# Mutating a minibinder against 1,4-dihydroxy-2-naphthoyl-CoA hydrolase

The binder covers an exposed strand and a neighboring helical patch on its target, 1,4-dihydroxy-2-naphthoyl-CoA hydrolase from *Prochlorococcus marinus*. The strand offers backbone hydrogen bonds, while the patch offers aromatic and aliphatic side chains.

Target sequence: MLNSLLPADWLYLERIVRFGETDSAGVIHFYQLLRWCHESWEESLERYGLKAADVFPNILNKEKQPLVALPIIHCEADFWKPLQTGDHISIELLPKKISAGSFQVTFKFKRGDNYVAQALIQHQAINSQTRSCCELSTKINSWLAESLCID

Starting binder, 72 residues: GYPYRLTVKGWNEAGEAREVTLEGEMTDEELLNMRAFIEERAAEAEDRLGAPINSFELVPDLLSEPARAARQ

A model of the two together, with the target as the first chain:
Amino acid sequence: MLNSLLPADWLYLERIVRFGETDSAGVIHFYQLLRWCHESWEESLERYGLKAADVFPNILNKEKQPLVALPIIHCEADFWKPLQTGDHISIELLPKKISAGSFQVTFKFKRGDNYVAQALIQHQAINSQTRSCCELSTKINSWLAESLCID
Amino acid sequence: GYPYRLTVKGWNEAGEAREVTLEGEMTDEELLNMRAFIEERAAEAEDRLGAPINSFELVPDLLSEPARAARQ
């Protein structure tokens, strides 16, 4: 039997800075870090076993929307070192439930043993049709609960 | 729409702190798909800052007082 997944399997990700993500000086555009954060969260959910269609809207198929949407209610980032094409970056995700209807993810970016950036994104669950606040889905709650077993 | 504020900060070549704040409103579609919205606004803010960015913060207001009152 294959072993079950461990939290590190969906909370530690790696990327290589691509040329198309950099400016004329060869340094990553700051907004690419935001893309990386969201992509890393998407990847974490997929590795955990959730499908993107169950969490995110499909702009090309507007007939199918998730019942619970997760708009961002706060995000921030700090950058300590520039990132250049070819850099190997590890990304650690630290999800934390804030309330019955909200959670945050902290993203720590390292090159080797050195932290180069950090970001935080906070999400609020809303009913996608009424747009009222609601509780997090069972699937997101499971991901959050399983992500806290590192202690 | 839904009001938002995006602030970016950085340092120019002279070592002076620079800050840009963008304000506006998000559409219903943007609220449900904020990744693209955030990337576009962040790119605009980077252009206006004219310096490398060291930090940023985005604060949308999802629940205006009239909308919350109507639901309660």

All structures and binding outcomes here are computed, and none has been measured. Each candidate carries mutations in the binder and is compared with the reference, the best design so far. Initially, the binder's third strand pairs with the target's strand, and its second helix rests against the target's Phe30, Tyr31 and Leu34.

## Glutamate 39 to methionine

Is any binding benefit predicted from this mutation? No benefit, and no harm. On the binder's second helix, Glu39 only grazes the target's Tyr31, whereas methionine lies against Tyr31 and Arg35. The added contact is apparently not enough, and the reference stays.

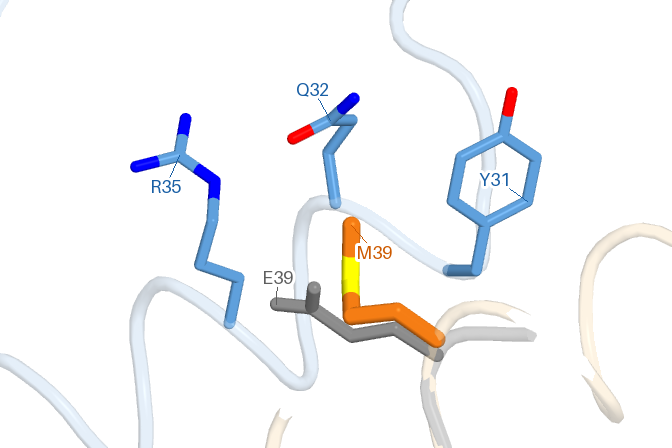
Glutamate 39 to methionine near target Tyr31, Gln32 and Arg35, with the old side chain gray, the new one orange and target residues blue. Each close-up shows one of several predicted models, with close polar atoms joined by dashes; the discussion ignores those that don't recur across predictions.

## Proline 60 to phenylalanine

True or false: this candidate is predicted to outperform the reference? True, by a wide margin. Pro60, in the third strand, touches the target's Ile73 but has no amide hydrogen to donate. Phenylalanine forms a backbone hydrogen bond with Ile73 and also reaches Ile72, so better pairing and hydrophobic cover probably both contribute. This candidate becomes the reference.

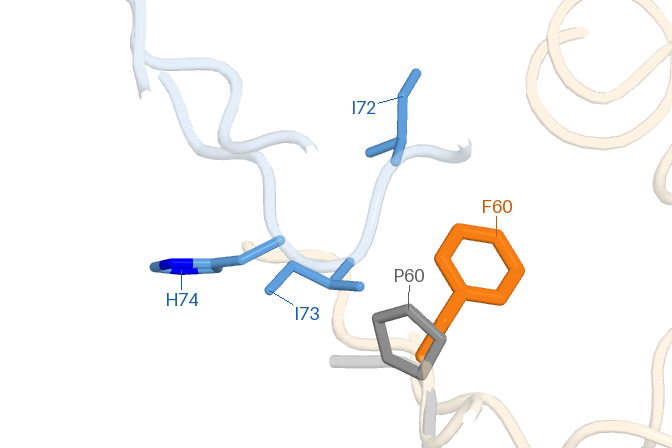
Proline 60 to phenylalanine beside target Ile72, Ile73 and His74.

## Phenylalanine 56 to tyrosine

Compared with the new reference, does predicted binding improve? No, it is on a par. This third-strand ring keeps its place against the target's Phe30 and Phe79 and its backbone bond to Ala77, losing only Leu34. The hydroxyl seems tolerated but is not carried forward.

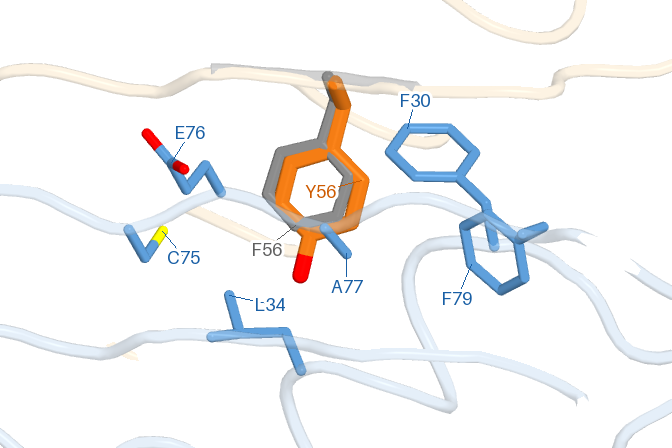
Phenylalanine 56 to tyrosine among target Phe30, Leu34, Ala77 and Phe79.

## Alanine 43 to leucine, glutamate 46 to proline, isoleucine 53 to threonine

Do these mutations bring a predicted benefit? None, they are a liability. On the second helix, Glu46 hydrogen-bonds to the target's His29 and the backbone of Phe30, which proline cannot do. Leu43 still touches the target's Tyr31, but loop residue Thr53 lets go of Phe30, and the strand pairing slips. The blame cannot be assigned to one mutation.

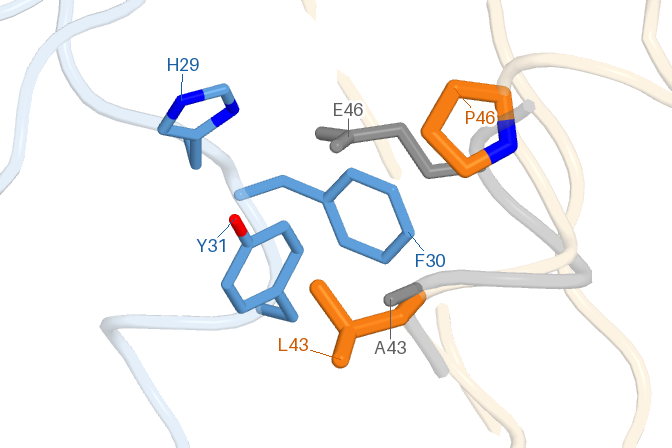
Glutamate 46 to proline and alanine 43 to leucine near target His29, Phe30 and Tyr31.

## Leucine 58 to tyrosine, phenylalanine 60 to valine, leucine 63 to valine

Is it true that this candidate would beat the reference? False, it is predicted to underperform. The third strand keeps its backbone bonds, and Tyr58 reaches the target's Ile72. However, Val60 gives up Ile72, and Val63, in the following loop, leaves the target's Cys133. The smaller side chains may cost more than tyrosine adds.

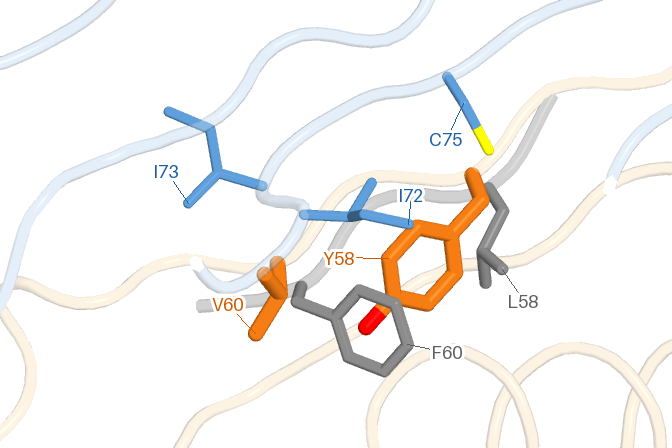
Leucine 58 to tyrosine and phenylalanine 60 to valine beside target Ile72, Ile73 and Cys75.

## Alanine 42 to tyrosine, glutamate 57 to lysine, leucine 63 to tyrosine

Does this version improve on the reference? No, predicted binding falls sharply. Lys57 removes a like-charge pairing with the target's Glu76 but loses the hydrogen bond to His74. Tyr63 touches more of the target, while Tyr42 meets the same target rings as alanine, Phe30 and Tyr31, and may crowd them.

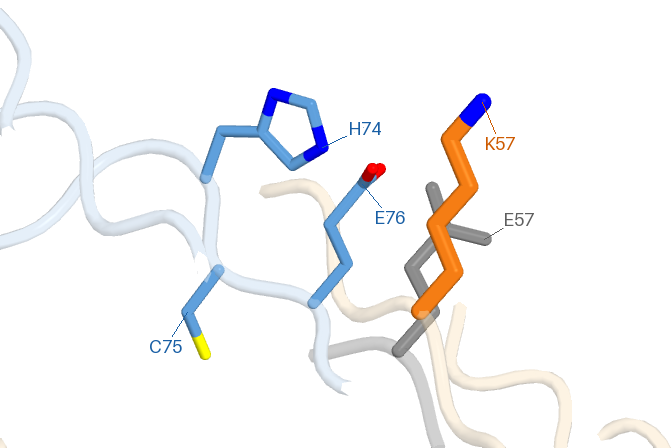
Glutamate 57 to lysine beside target His74, Cys75 and Glu76.

## Methionine 34 to leucine, phenylalanine 56 to valine, leucine 63 to valine

Is there anything to gain here? No, the predicted cost is large. Val56 keeps the target's Phe30 and the backbone bond to Ala77 but abandons Leu34 and Phe79. In the second helix, position 34 withdraws from the target's Pro71 and nearly from Ile72. Although Val63 retains its contact, the hydrophobic interface is probably underfilled.

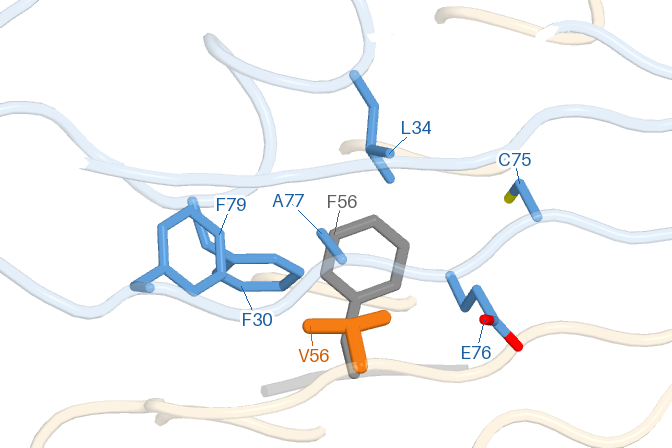
Phenylalanine 56 to valine among target Phe30, Leu34, Ala77 and Phe79.

## Tyrosine 2 to phenylalanine, aspartate 28 to phenylalanine, glutamate 39 to leucine

True or false: this trio would outperform the reference? False, it is predicted to fall far short. Asp28, in the first helix, trades its salt bridge with the target's Arg131 for ring contacts with Arg131 and Ile126. Position 2 loses its faint touch on that arginine, and Leu39 gains the target's Tyr31. Nonpolar contact may be a poor substitute for the charge pair.

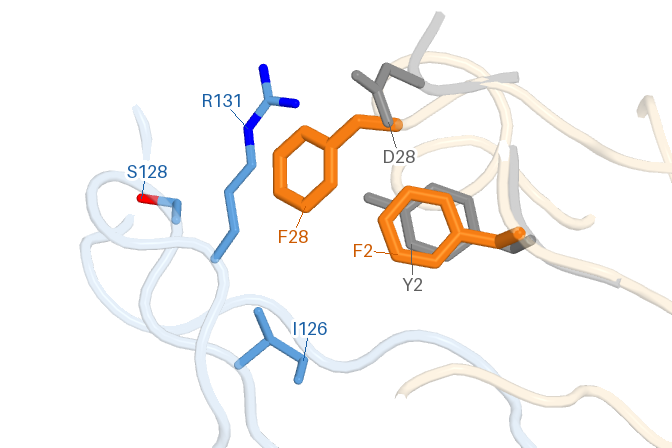
Aspartate 28 and tyrosine 2, each to phenylalanine, near target Ile126, Ser128 and Arg131.

## Valine 8 to tryptophan

Does the modelled binding improve? No, it declines steeply. Both side chains reach from the first strand to the target's Phe30. With tryptophan, the binder's Met34 and Ala42 lose the target's Pro71 and Tyr31 respectively, suggesting that the bulky ring displaces the second helix.

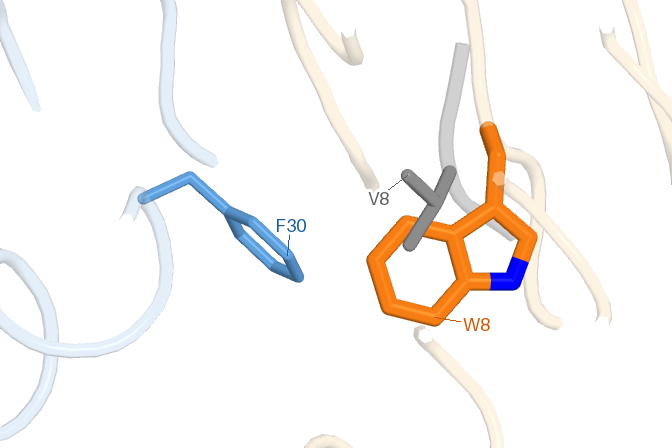
Valine 8 to tryptophan against target Phe30.

## Asparagine 54 to leucine

Is any benefit expected from leucine? Neither benefit nor harm. This position at the start of the third strand binds the target's Phe79 through its backbone, which either residue can supply. Asparagine stays.

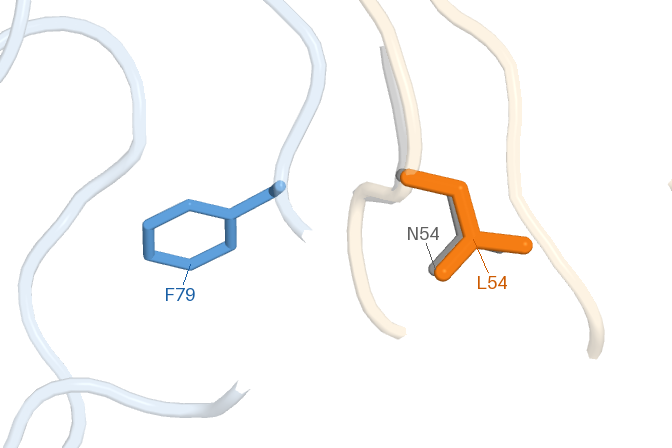
Asparagine 54 to leucine beside target Phe79.

## Tyrosine 2 to lysine, glutamate 46 to aspartate, leucine 63 to phenylalanine

Would this candidate outperform the reference? No, it is predicted to do far worse. Aspartate keeps the charge but is a carbon shorter, and it loses the hydrogen bonds to the target's His29 and Phe30. Phe63 adds the target's Gln124, while Lys2 has no stable partner. Lost reach at position 46 is a plausible cause, though it is not tested alone.

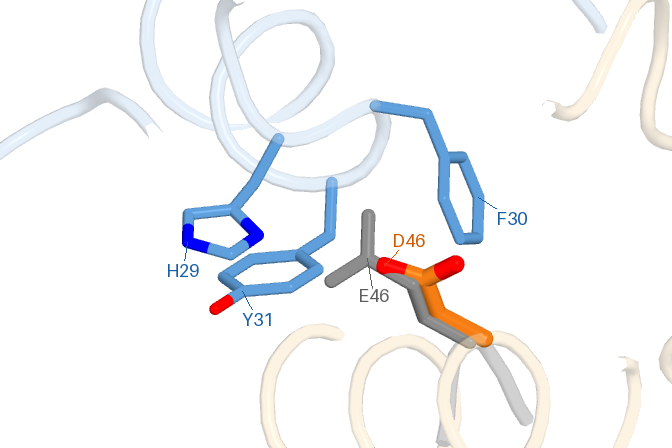
Glutamate 46 to aspartate near target His29, Phe30 and Tyr31.

## Leucine 32 to phenylalanine

Does predicted binding rise above the reference? No, the two are level. From the first helix, leucine brushes the target's Pro57, while phenylalanine rests on Pro57 and Arg131. These contacts seem to add little, and leucine stays.

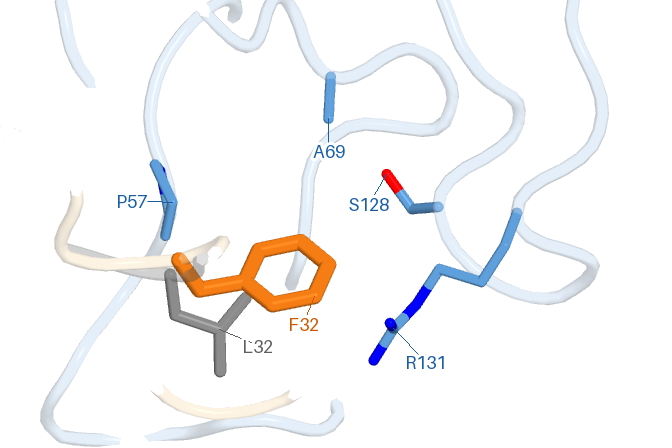
Leucine 32 to phenylalanine near target Pro57, Ala69 and Arg131.

## Leucine 31 to glycine, alanine 43 to valine, phenylalanine 56 to tyrosine

Do these mutations help? No, they are a predicted liability. Glycine removes the first helix's contact with the target's Pro71 and may loosen that helix. Val43 keeps the target's Tyr31, but the binder's Asp28 salt bridge and Glu46 bond to target His29 disappear. Since Tyr56 alone is neutral, suspicion falls on the other mutations.

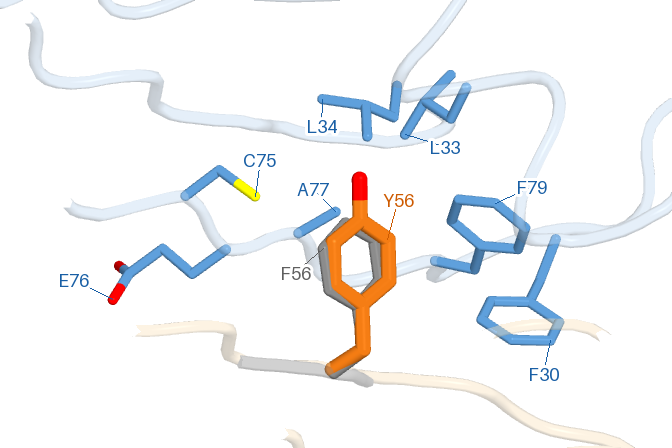
Phenylalanine 56 to tyrosine among target Phe30, Leu34, Ala77 and Phe79.

## Isoleucine 38 to valine

True or false: valine would outperform isoleucine? False, it is predicted to underperform. Ile38, in the second helix, only skims the target's Leu34 and Ile72, and valine skims just Leu34. The binder's Glu57 also loses its bond to the target's His74, so the missing methyl group may support packing indirectly.

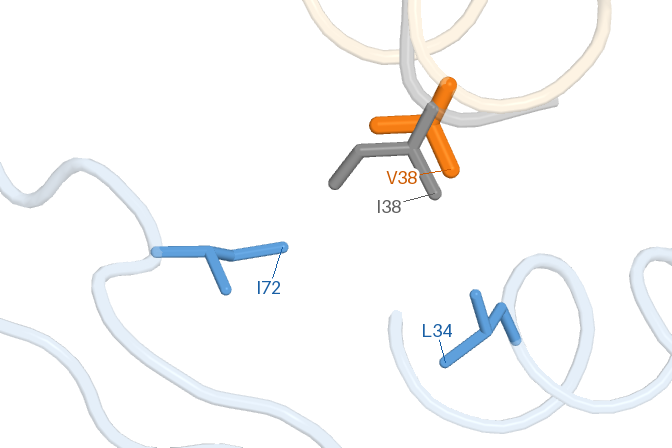
Isoleucine 38 to valine near target Leu34 and Ile72.

## Phenylalanine 60 to isoleucine

Is binding better than with the reference? No, the prediction is weaker. Isoleucine preserves the backbone bond to the target's Ile73 but, like valine earlier, misses Ile72. This suggests that phenylalanine offers more than a free backbone amide.

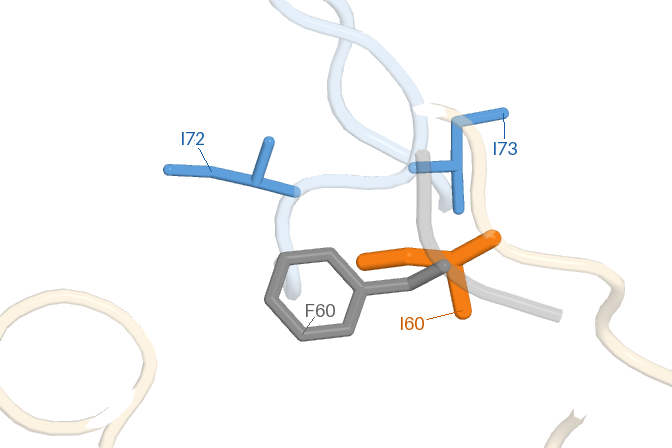
Phenylalanine 60 to isoleucine beside target Ile72 and Ile73.

## Phenylalanine 56 to tyrosine, valine 59 to threonine, proline 66 to leucine

Is there any benefit from this combination? Yes, a predicted benefit, and it becomes the reference. The third strand slides two residues along the target, so Tyr56 pairs with the target's Phe79 instead of Ala77, still touching Phe30. Thr59 makes only light contact. In the third helix, where proline had no lasting partner, Leu66 meets the target's Ile126. Tyr56 alone is neutral, and the mutations' shares in the gain are unknown.

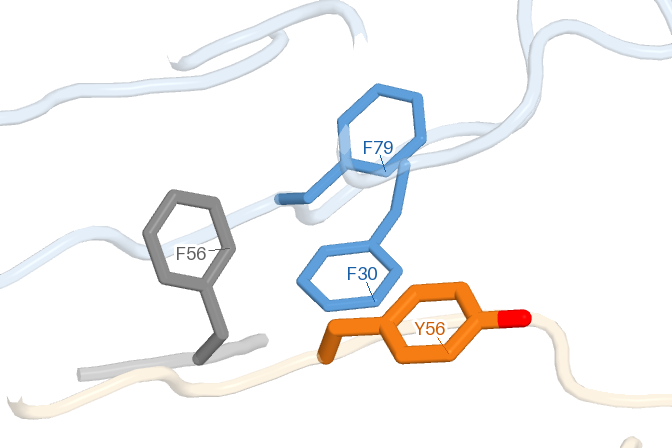
Phenylalanine 56 to tyrosine beside target Phe30 and Phe79, with the old binder laid onto the new pose.

## Glutamate 57 to glutamine, threonine 59 to valine, phenylalanine 60 to valine

Is it true that this candidate would beat the new reference? False, it is predicted to do far worse, with no reliable placement on the target. In the reference, Glu57 lies near the target's like-charged Asp78, and Phe60 pairs with and leans on Cys75. Losing that ring may matter, but there are no dependable new contacts to explain the result.

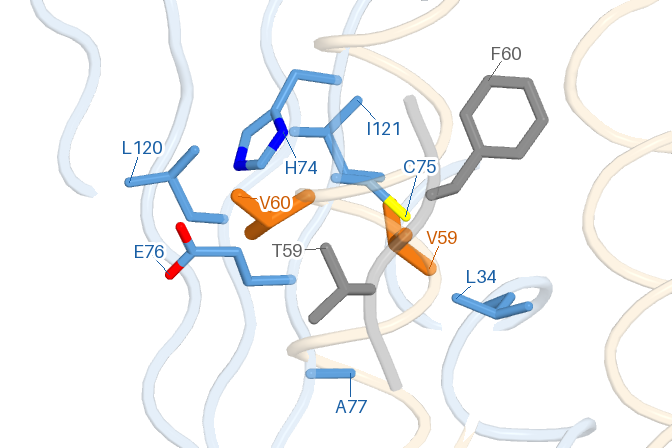
Phenylalanine 60 and threonine 59, each to valine, near target His74, Cys75 and Ala77, with the candidate laid onto the earlier pose.

## Asparagine 54 to leucine, with Tyr56, Thr59 and Leu66 present

Does this version improve binding? No, predicted binding declines. Asn54 now only brushes the target from Phe79 to Pro82. Leucine restores the backbone bond to Phe79 as the pose shifts, and the binder's Leu31 and Ile38 lose the target's Pro71 and Ile72. A previously neutral mutation may hurt by favoring the earlier strand alignment.

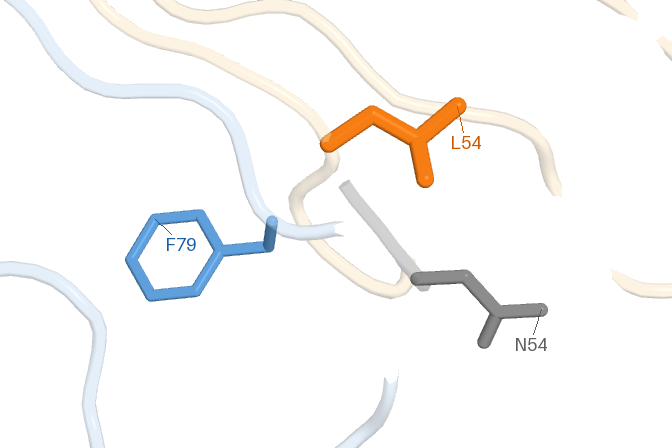
Asparagine 54 to leucine beside target Phe79, with the old binder laid onto the new pose.

## What this target wants from a binder

The best design carries proline 60 to phenylalanine, phenylalanine 56 to tyrosine, valine 59 to threonine and proline 66 to leucine. Its interface is confidently modelled, and its predicted binding is far better than that of the starting binder.

Final binder: GYPYRLTVKGWNEAGEAREVTLEGEMTDEELLNMRAFIEERAAEAEDRLGAPINSYELTFDLLSELARAARQ

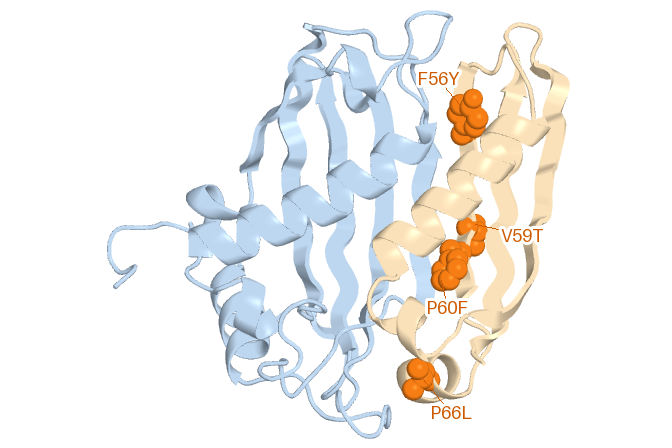
The final complex, with the target pale blue, the binder pale orange and side chains that differ from the start as orange spheres.

The predictions favor a binder strand that pairs with the target from Ile73 to Phe79, carrying phenylalanine at 60 and an aromatic ring at 56 against the target's Phe30. Around it, the binder's hydrophobic Leu31, Met34 and Ile38 cover the target's Pro71 and Ile72, and Leu66 reaches Ile126. Mostly on evidence from combined mutations, they also favor glutamate at 46, long enough to bond with the target's His29 and Phe30 backbone, and aspartate at 28 near the target's Arg131.

They disfavor proline at binder position 60, smaller side chains at 38 or 60, tryptophan at 8 and, in the final alignment, leucine at 54. Extra hydrophobic contact at 32 or 39 brings no predicted gain by itself.